Student: The target is a FLYWCH-type domain-containing protein from Caenorhabditis, possibly just one domain of it.

Target sequence: MPKRVFKPIYAHEGFNLRTVQTLASGDELLHCTQRKTAVKCNALGRRAADGSISILKPHSGHSADDEVAMAKMARIEIKERAQSSGAAPKKILNEMKLKYGARPVTIAGSTSTLGRLISRQRDNKCRVADTVNEANFSKKKRSAKHKSNS

Starting minibinder: SEGAIADIYEYYDNDDVDDAIRLFRSMSDDDKREVRNNFIDDYLILKRHGDVSEKQIRLIRGIQ

All structures and effects on binding here are computed guesses, presumably reasonable, but not measurements.

Is the first design, with the binder swaps D42N and D51G, beneficial, detrimental or neutral?

Tutor: Detrimental, the predictions say. In helix 3, binder Asp42 forms salt bridges with target Arg35 and Lys57. In the following loop, Asp51 pairs with target Arg46 and hydrogen-bonds to Ala24 and Ser25. The swaps remove both charges, and no reliable complex emerges. Either could be responsible, and the starting design stays the parent.

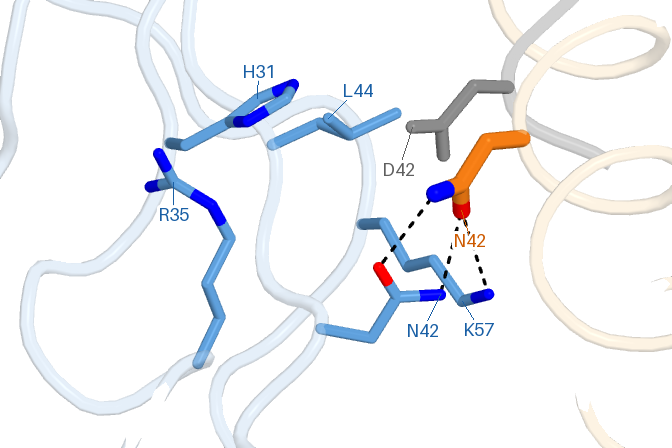
D42N near target Arg35, Leu44 and Lys57, with the old side chain gray, the new one orange and target residues blue. In every panel, a dashed line is a polar contact in that particular model; the text follows the consensus of the predictions, so the two can differ.

Student: Do I45G and H49E make a weaker or stronger partner?

Tutor: Weaker, it appears in the prediction. In helix 3, binder Ile45 rests against target Leu56 and Lys57, and His49 against Arg46. The variant's placement is uncertain. Glycine gives up packing and tends to loosen helices, which may outweigh any attraction between glutamate and arginine.

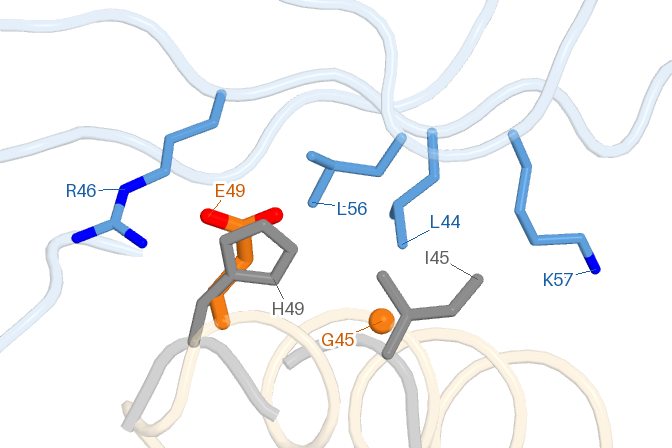
I45G and H49E with target Leu44, Arg46, Leu56 and Lys57.

Student: True or false: N14R would cost the binder some binding.

Tutor: False; predicted binding is retained. Binder Asn14, in helix 1, only grazes target Arg4, and arginine finds no lasting contact, so there seems little to lose here. The parent is unchanged.

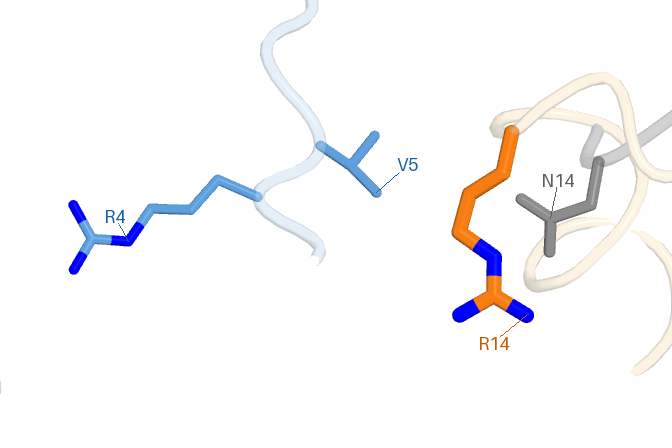
N14R beside target Arg4 and Val5.

Student: How would you label D13N with I45R?

Tutor: Detrimental, as modelled, with no trustworthy binding position. Asn13 in binder helix 1 cannot keep aspartate's salt bridge to target Lys36, while Arg45 brings positive charge toward target Leu56 and Lys57. Repulsion is plausible, but the two effects cannot be separated.

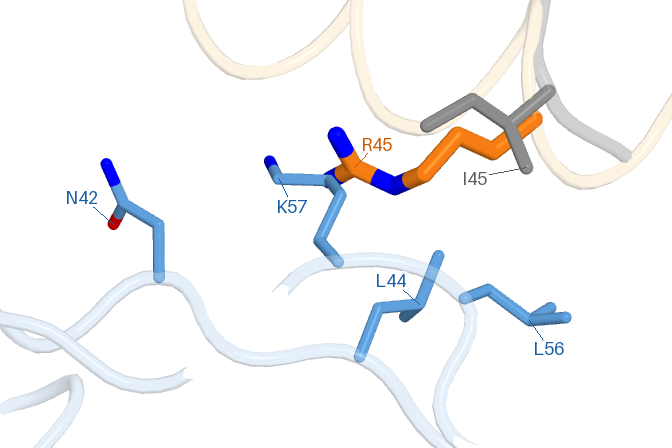
I45R laid onto the parent's pose, near target Leu44, Leu56 and Lys57.

Student: Is the E34Q variant weaker or stronger?

Tutor: Apparently neither, by prediction. Binder Glu34 in helix 3 has a salt bridge with target Lys40, whereas glutamine has no stable partner. That bridge may be dispensable, or new helix 1 contacts with target Pro2 may compensate. Glu34 stays.

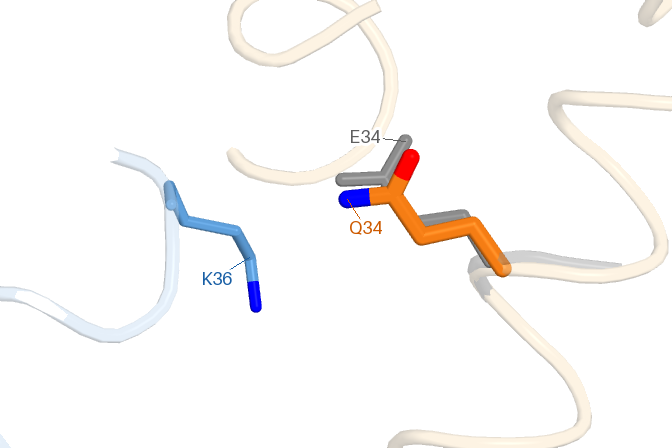
E34Q near target Lys36, with the old binder laid onto the new pose.

Student: Would I45V with D51E cost any binding?

Tutor: No, it is predicted to gain binding. Binder Val45 keeps target Leu56 and Lys57 and adds Leu44. Glu51 preserves the salt bridge to target Arg46 and hydrogen bonds to Ser25, and its longer chain also lies against Arg46. Both swaps conserve the chemistry while perhaps improving the fit, though the whole binder shifts too. This pair becomes the parent.

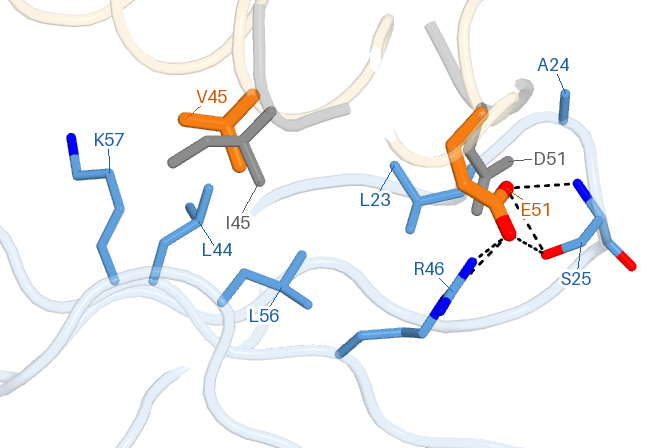
I45V and D51E with target Leu23, Ser25, Leu44, Arg46, Leu56 and Lys57.

Student: Which label fits Y9F plus L46E?

Tutor: Strongly detrimental in the model, which cannot place the binder confidently. Tyr9 in binder helix 1 hydrogen-bonds to target His31, and phenylalanine lacks the necessary hydroxyl. Leu46 in helix 3 covers target Leu23 and Leu29, a greasy patch where glutamate would be costly to bury. Both could contribute.

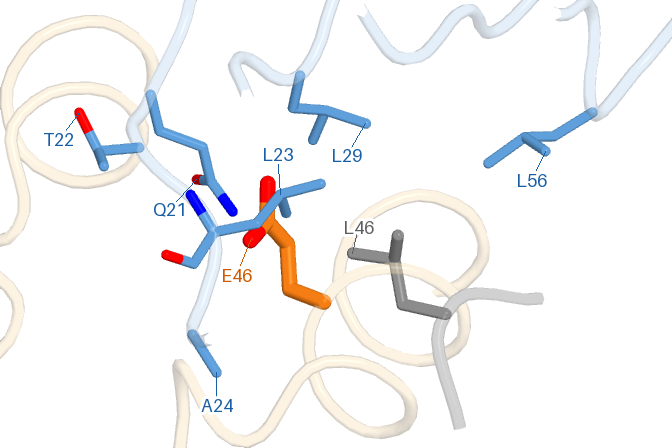
L46E laid onto the parent's pose, near target Leu23, Leu29 and Leu56.

Student: Weaker or stronger with E2D and I60L?

Tutor: Stronger, the prediction suggests. Early in helix 1, binder Glu2 leans on target Lys36, while the shorter Asp2 forms a salt bridge with Lys40. Position 60 in helix 4 has no consistent target contact before or after. Binder Asp13 also regains its bridge to target Lys36. Neither swap can take sole credit, and both enter the parent.

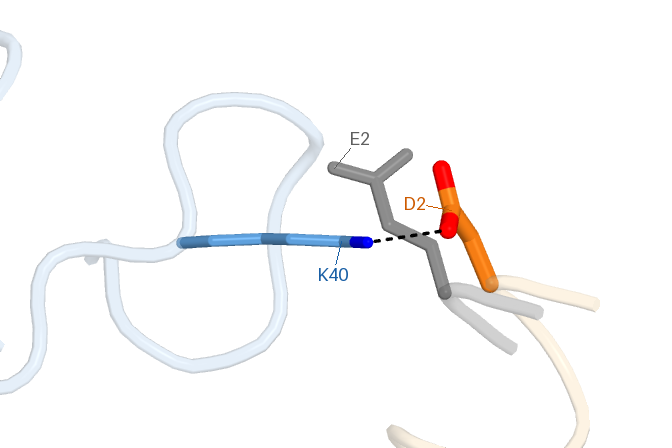
E2D beside target Lys40, with the old binder laid onto the new pose.

Student: True or false: D2W would cost some binding.

Tutor: False; computed binding holds about level. Tryptophan trades the Lys40 salt bridge for packing against target Thr37, Ala38 and Lys40. Its broad ring may make up for the lost charge, but the parent keeps Asp2.

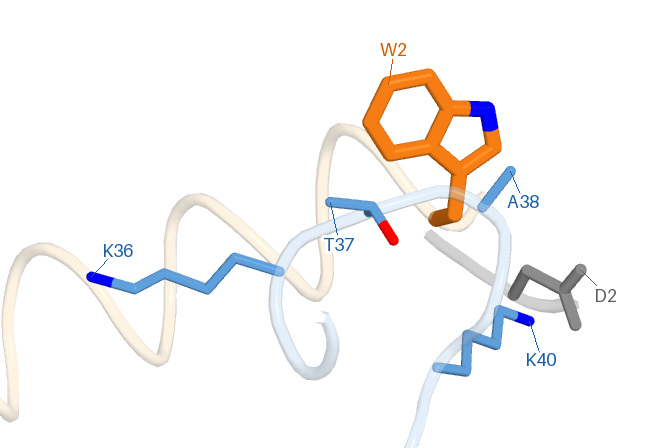
D2W with target Lys36, Thr37, Ala38 and Lys40.

Student: Beneficial, detrimental or neutral for D41W?

Tutor: Highly detrimental, by prediction. Binder Asp41 in helix 3 forms a salt bridge with target Lys57, and with tryptophan no dependable complex forms. As a lone swap, it shows that this position is sensitive, whether to lost charge, added bulk or both.

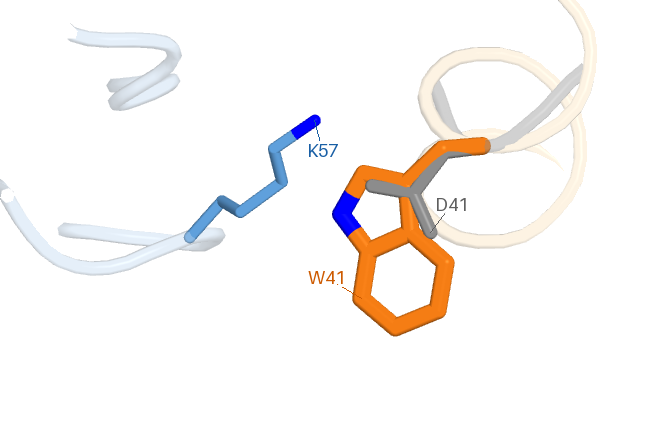
D41W laid onto the parent's pose, beside target Lys57.

Student: Does A6M make a weaker or stronger partner?

Tutor: Weaker, as computed. At binder position 6 in helix 1, alanine and methionine both touch target Lys36, but nearby binder Tyr9 loses its packing against target Arg35. The longer side chain may crowd that area.

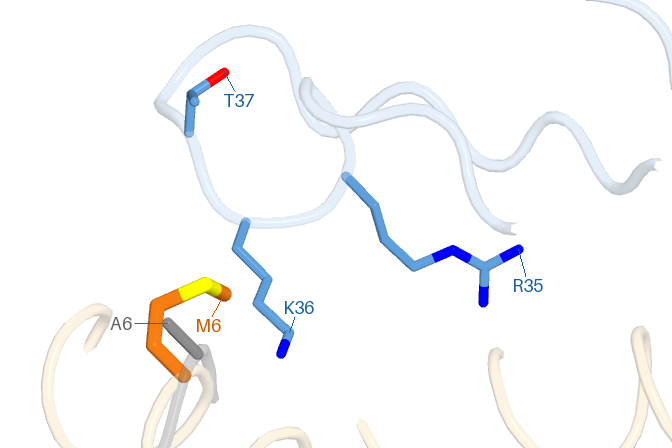
A6M with target Arg35, Lys36 and Thr37.

Student: True or false: Y9Q would give up some binding.

Tutor: True, predicted binding falls. Binder Tyr9 lies against target Arg35 and Lys36, whereas glutamine touches only His31. Helix 1 also loses contacts with target Pro2. A flat ring probably supports those long basic side chains better than a slim amide.

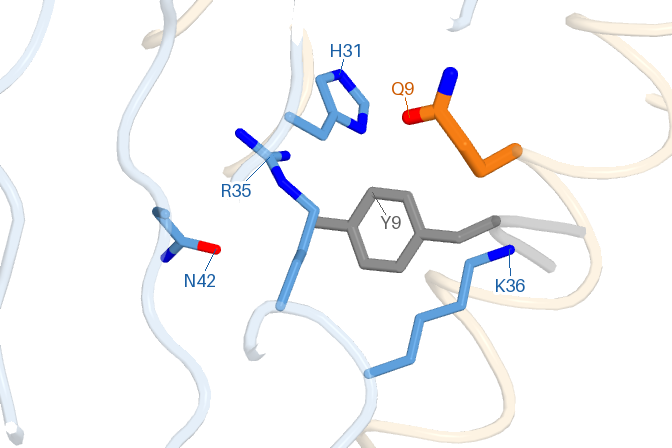
Y9Q with target His31, Arg35, Lys36 and Asn42.

Student: What label goes with I8V and D42M?

Tutor: Severely detrimental in the prediction, with no convincing pose. Binder Ile8 in helix 1 has no regular target contact, though it could support the fold. Methionine cannot replace Asp42's bridges to target Arg35 and Lys57. That is the likelier cause, but Asp42 is never swapped alone.

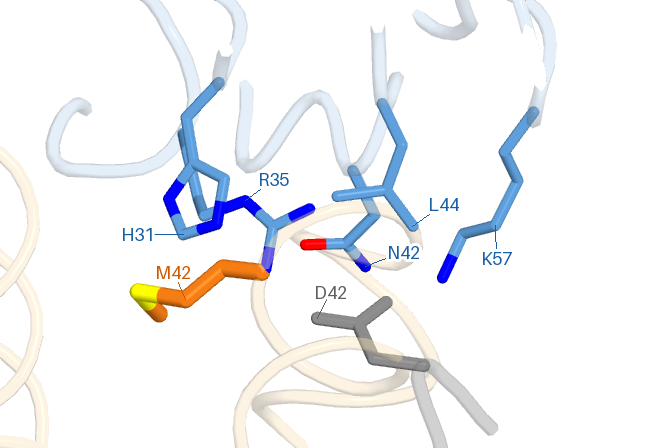
D42M laid onto the parent's pose, near target Arg35, Leu44 and Lys57.

Student: Is E51P weaker or stronger?

Tutor: Much weaker, it appears from the model, and its position is unresolved. Binder Glu51 holds target Ala24, Ser25 and Arg46 through hydrogen bonds and a salt bridge. Proline has neither a carboxylate nor a backbone NH, and its rigid ring may also reshape the loop.

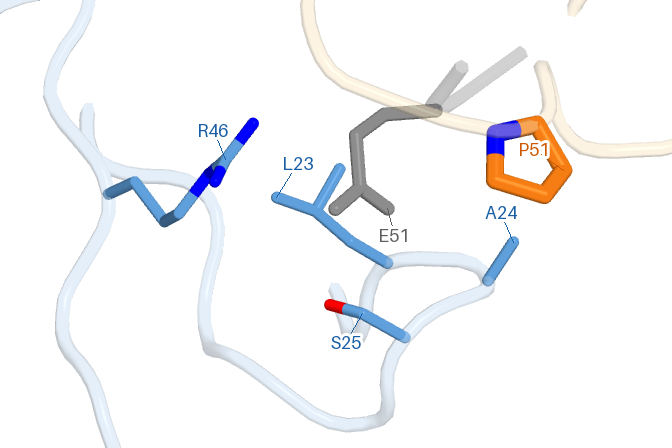
E51P laid onto the parent's pose, with target Leu23, Ala24, Ser25 and Arg46.

Student: True or false: D13S would cost binding.

Tutor: False; it makes a large predicted gain. Binder Ser13 gives up the bridge to target Lys36 but keeps the backbone hydrogen bond to Lys7 and packing on Val20. Binder Tyr12 gains packing and a backbone hydrogen bond with target Gln21, and Tyr11 reaches target Met1. A small, neutral side chain may let helix 1 settle closer. This is the new parent.

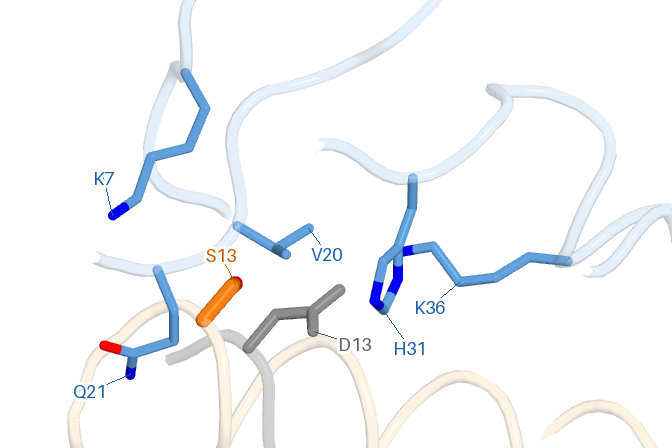
D13S with target Lys7, Val20, Gln21 and Lys36.

Student: How do you label E10D with E51Y?

Tutor: Detrimental, computationally. In binder helix 1, Asp10 keeps the bridge to target Lys36 and adds one to Arg4, but leaves Pro2. Tyr51 reaches target Leu29 and Leu56, yet loses the hydrogen bonds to Ala24 and Ser25, and its Arg46 salt bridge becomes a hydrogen bond. Extra packing may not replace that polar network, though E10D could share the blame.

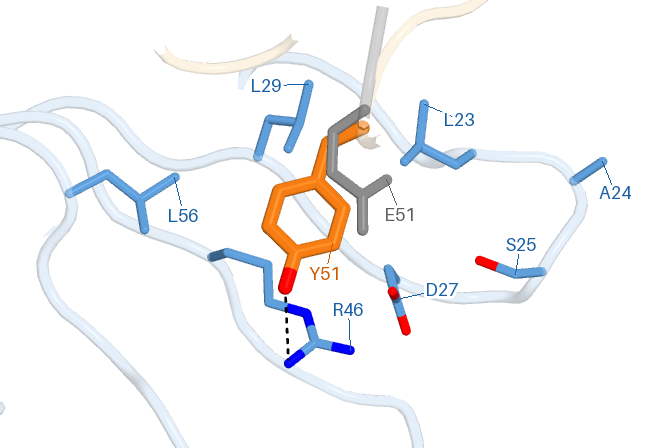
E51Y with target Leu23, Ala24, Ser25, Leu29, Arg46 and Leu56.

Student: Is the D15S variant weaker or stronger?

Tutor: Apparently neither, in the model. In the loop after binder helix 1, both aspartate and serine hydrogen-bond to target Gln21, so charge seems unnecessary. The parent keeps Asp15.

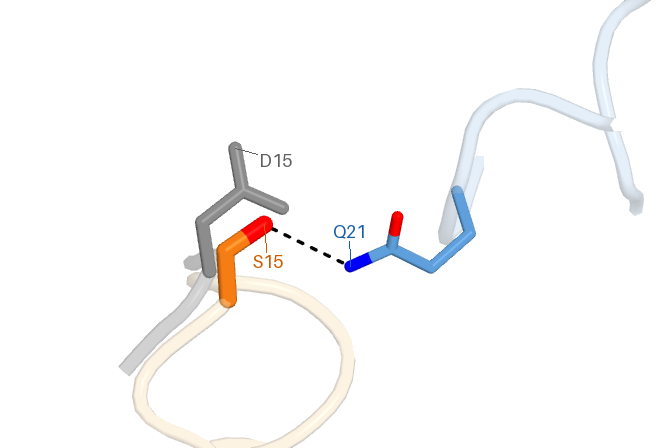
D15S beside target Gln21.

Student: True or false: D7Y with S13D would cost binding.

Tutor: True, and the predicted loss is large. In binder helix 1, Asp7 touches target Pro2, but tyrosine finds no steady hold. Asp13 merely brushes target Arg4, Lys7 and Val20, and binder Tyr12 loses its backbone bond to target Gln21. Reversing the helpful D13S probably explains much of this, leaving D7Y's share unclear.

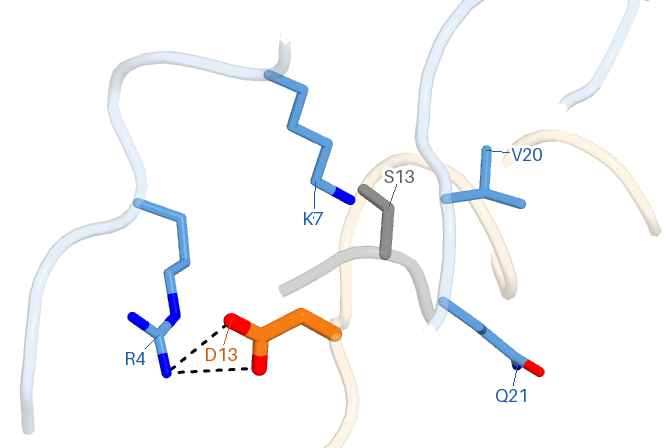
S13D with target Arg4, Lys7, Val20 and Gln21.

Student: Which design comes out best overall?

Tutor: The one carrying E2D, D13S, I45V, D51E and I60L. It is predicted to bind far better than the start, with a confidently modelled interface.

Final sequence: SDGAIADIYEYYSNDDVDDAIRLFRSMSDDDKREVRNNFIDDYLVLKRHGEVSEKQIRLLRGIQ

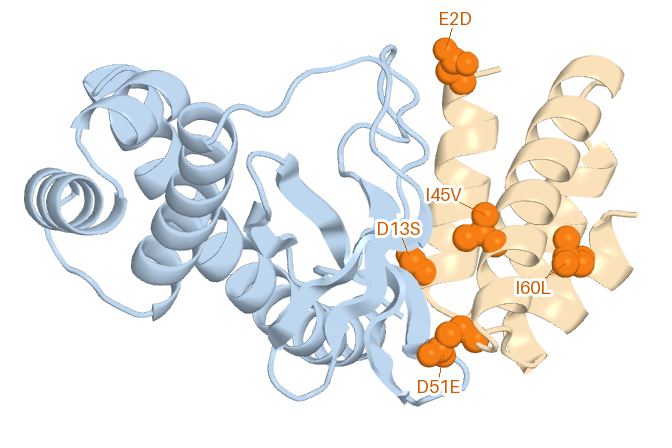
The final complex, with the target pale blue, the binder pale orange and the side chains that differ from the start as orange spheres.

Student: So what does this target want from a binder?

Tutor: The predictions favor acidic groups facing its basic residues, around a hydrophobic patch. Keep binder Asp41, and Asp42 opposite target Arg35 and Lys57. Glu51 suits target Arg46 and the Ala24–Ser25 loop. Binder Val45 and Leu46 cover target leucines 23, 29, 44 and 56. The evidence for positions 42, 45 and 46 comes from paired swaps, so it is less direct.

Along binder helix 1, the predictions favor a small residue at 6, tyrosine at 9 against target Arg35 and Lys36, and serine at 13 beside target Val20, even at the price of a salt bridge. Binder positions 2, 14, 15 and 34 tolerate the swaps tried. Avoid extra bulk at 6 or 41, proline at 51 and aspartate at 13, and probably also charge on the leucine patch or an uncharged residue at 42.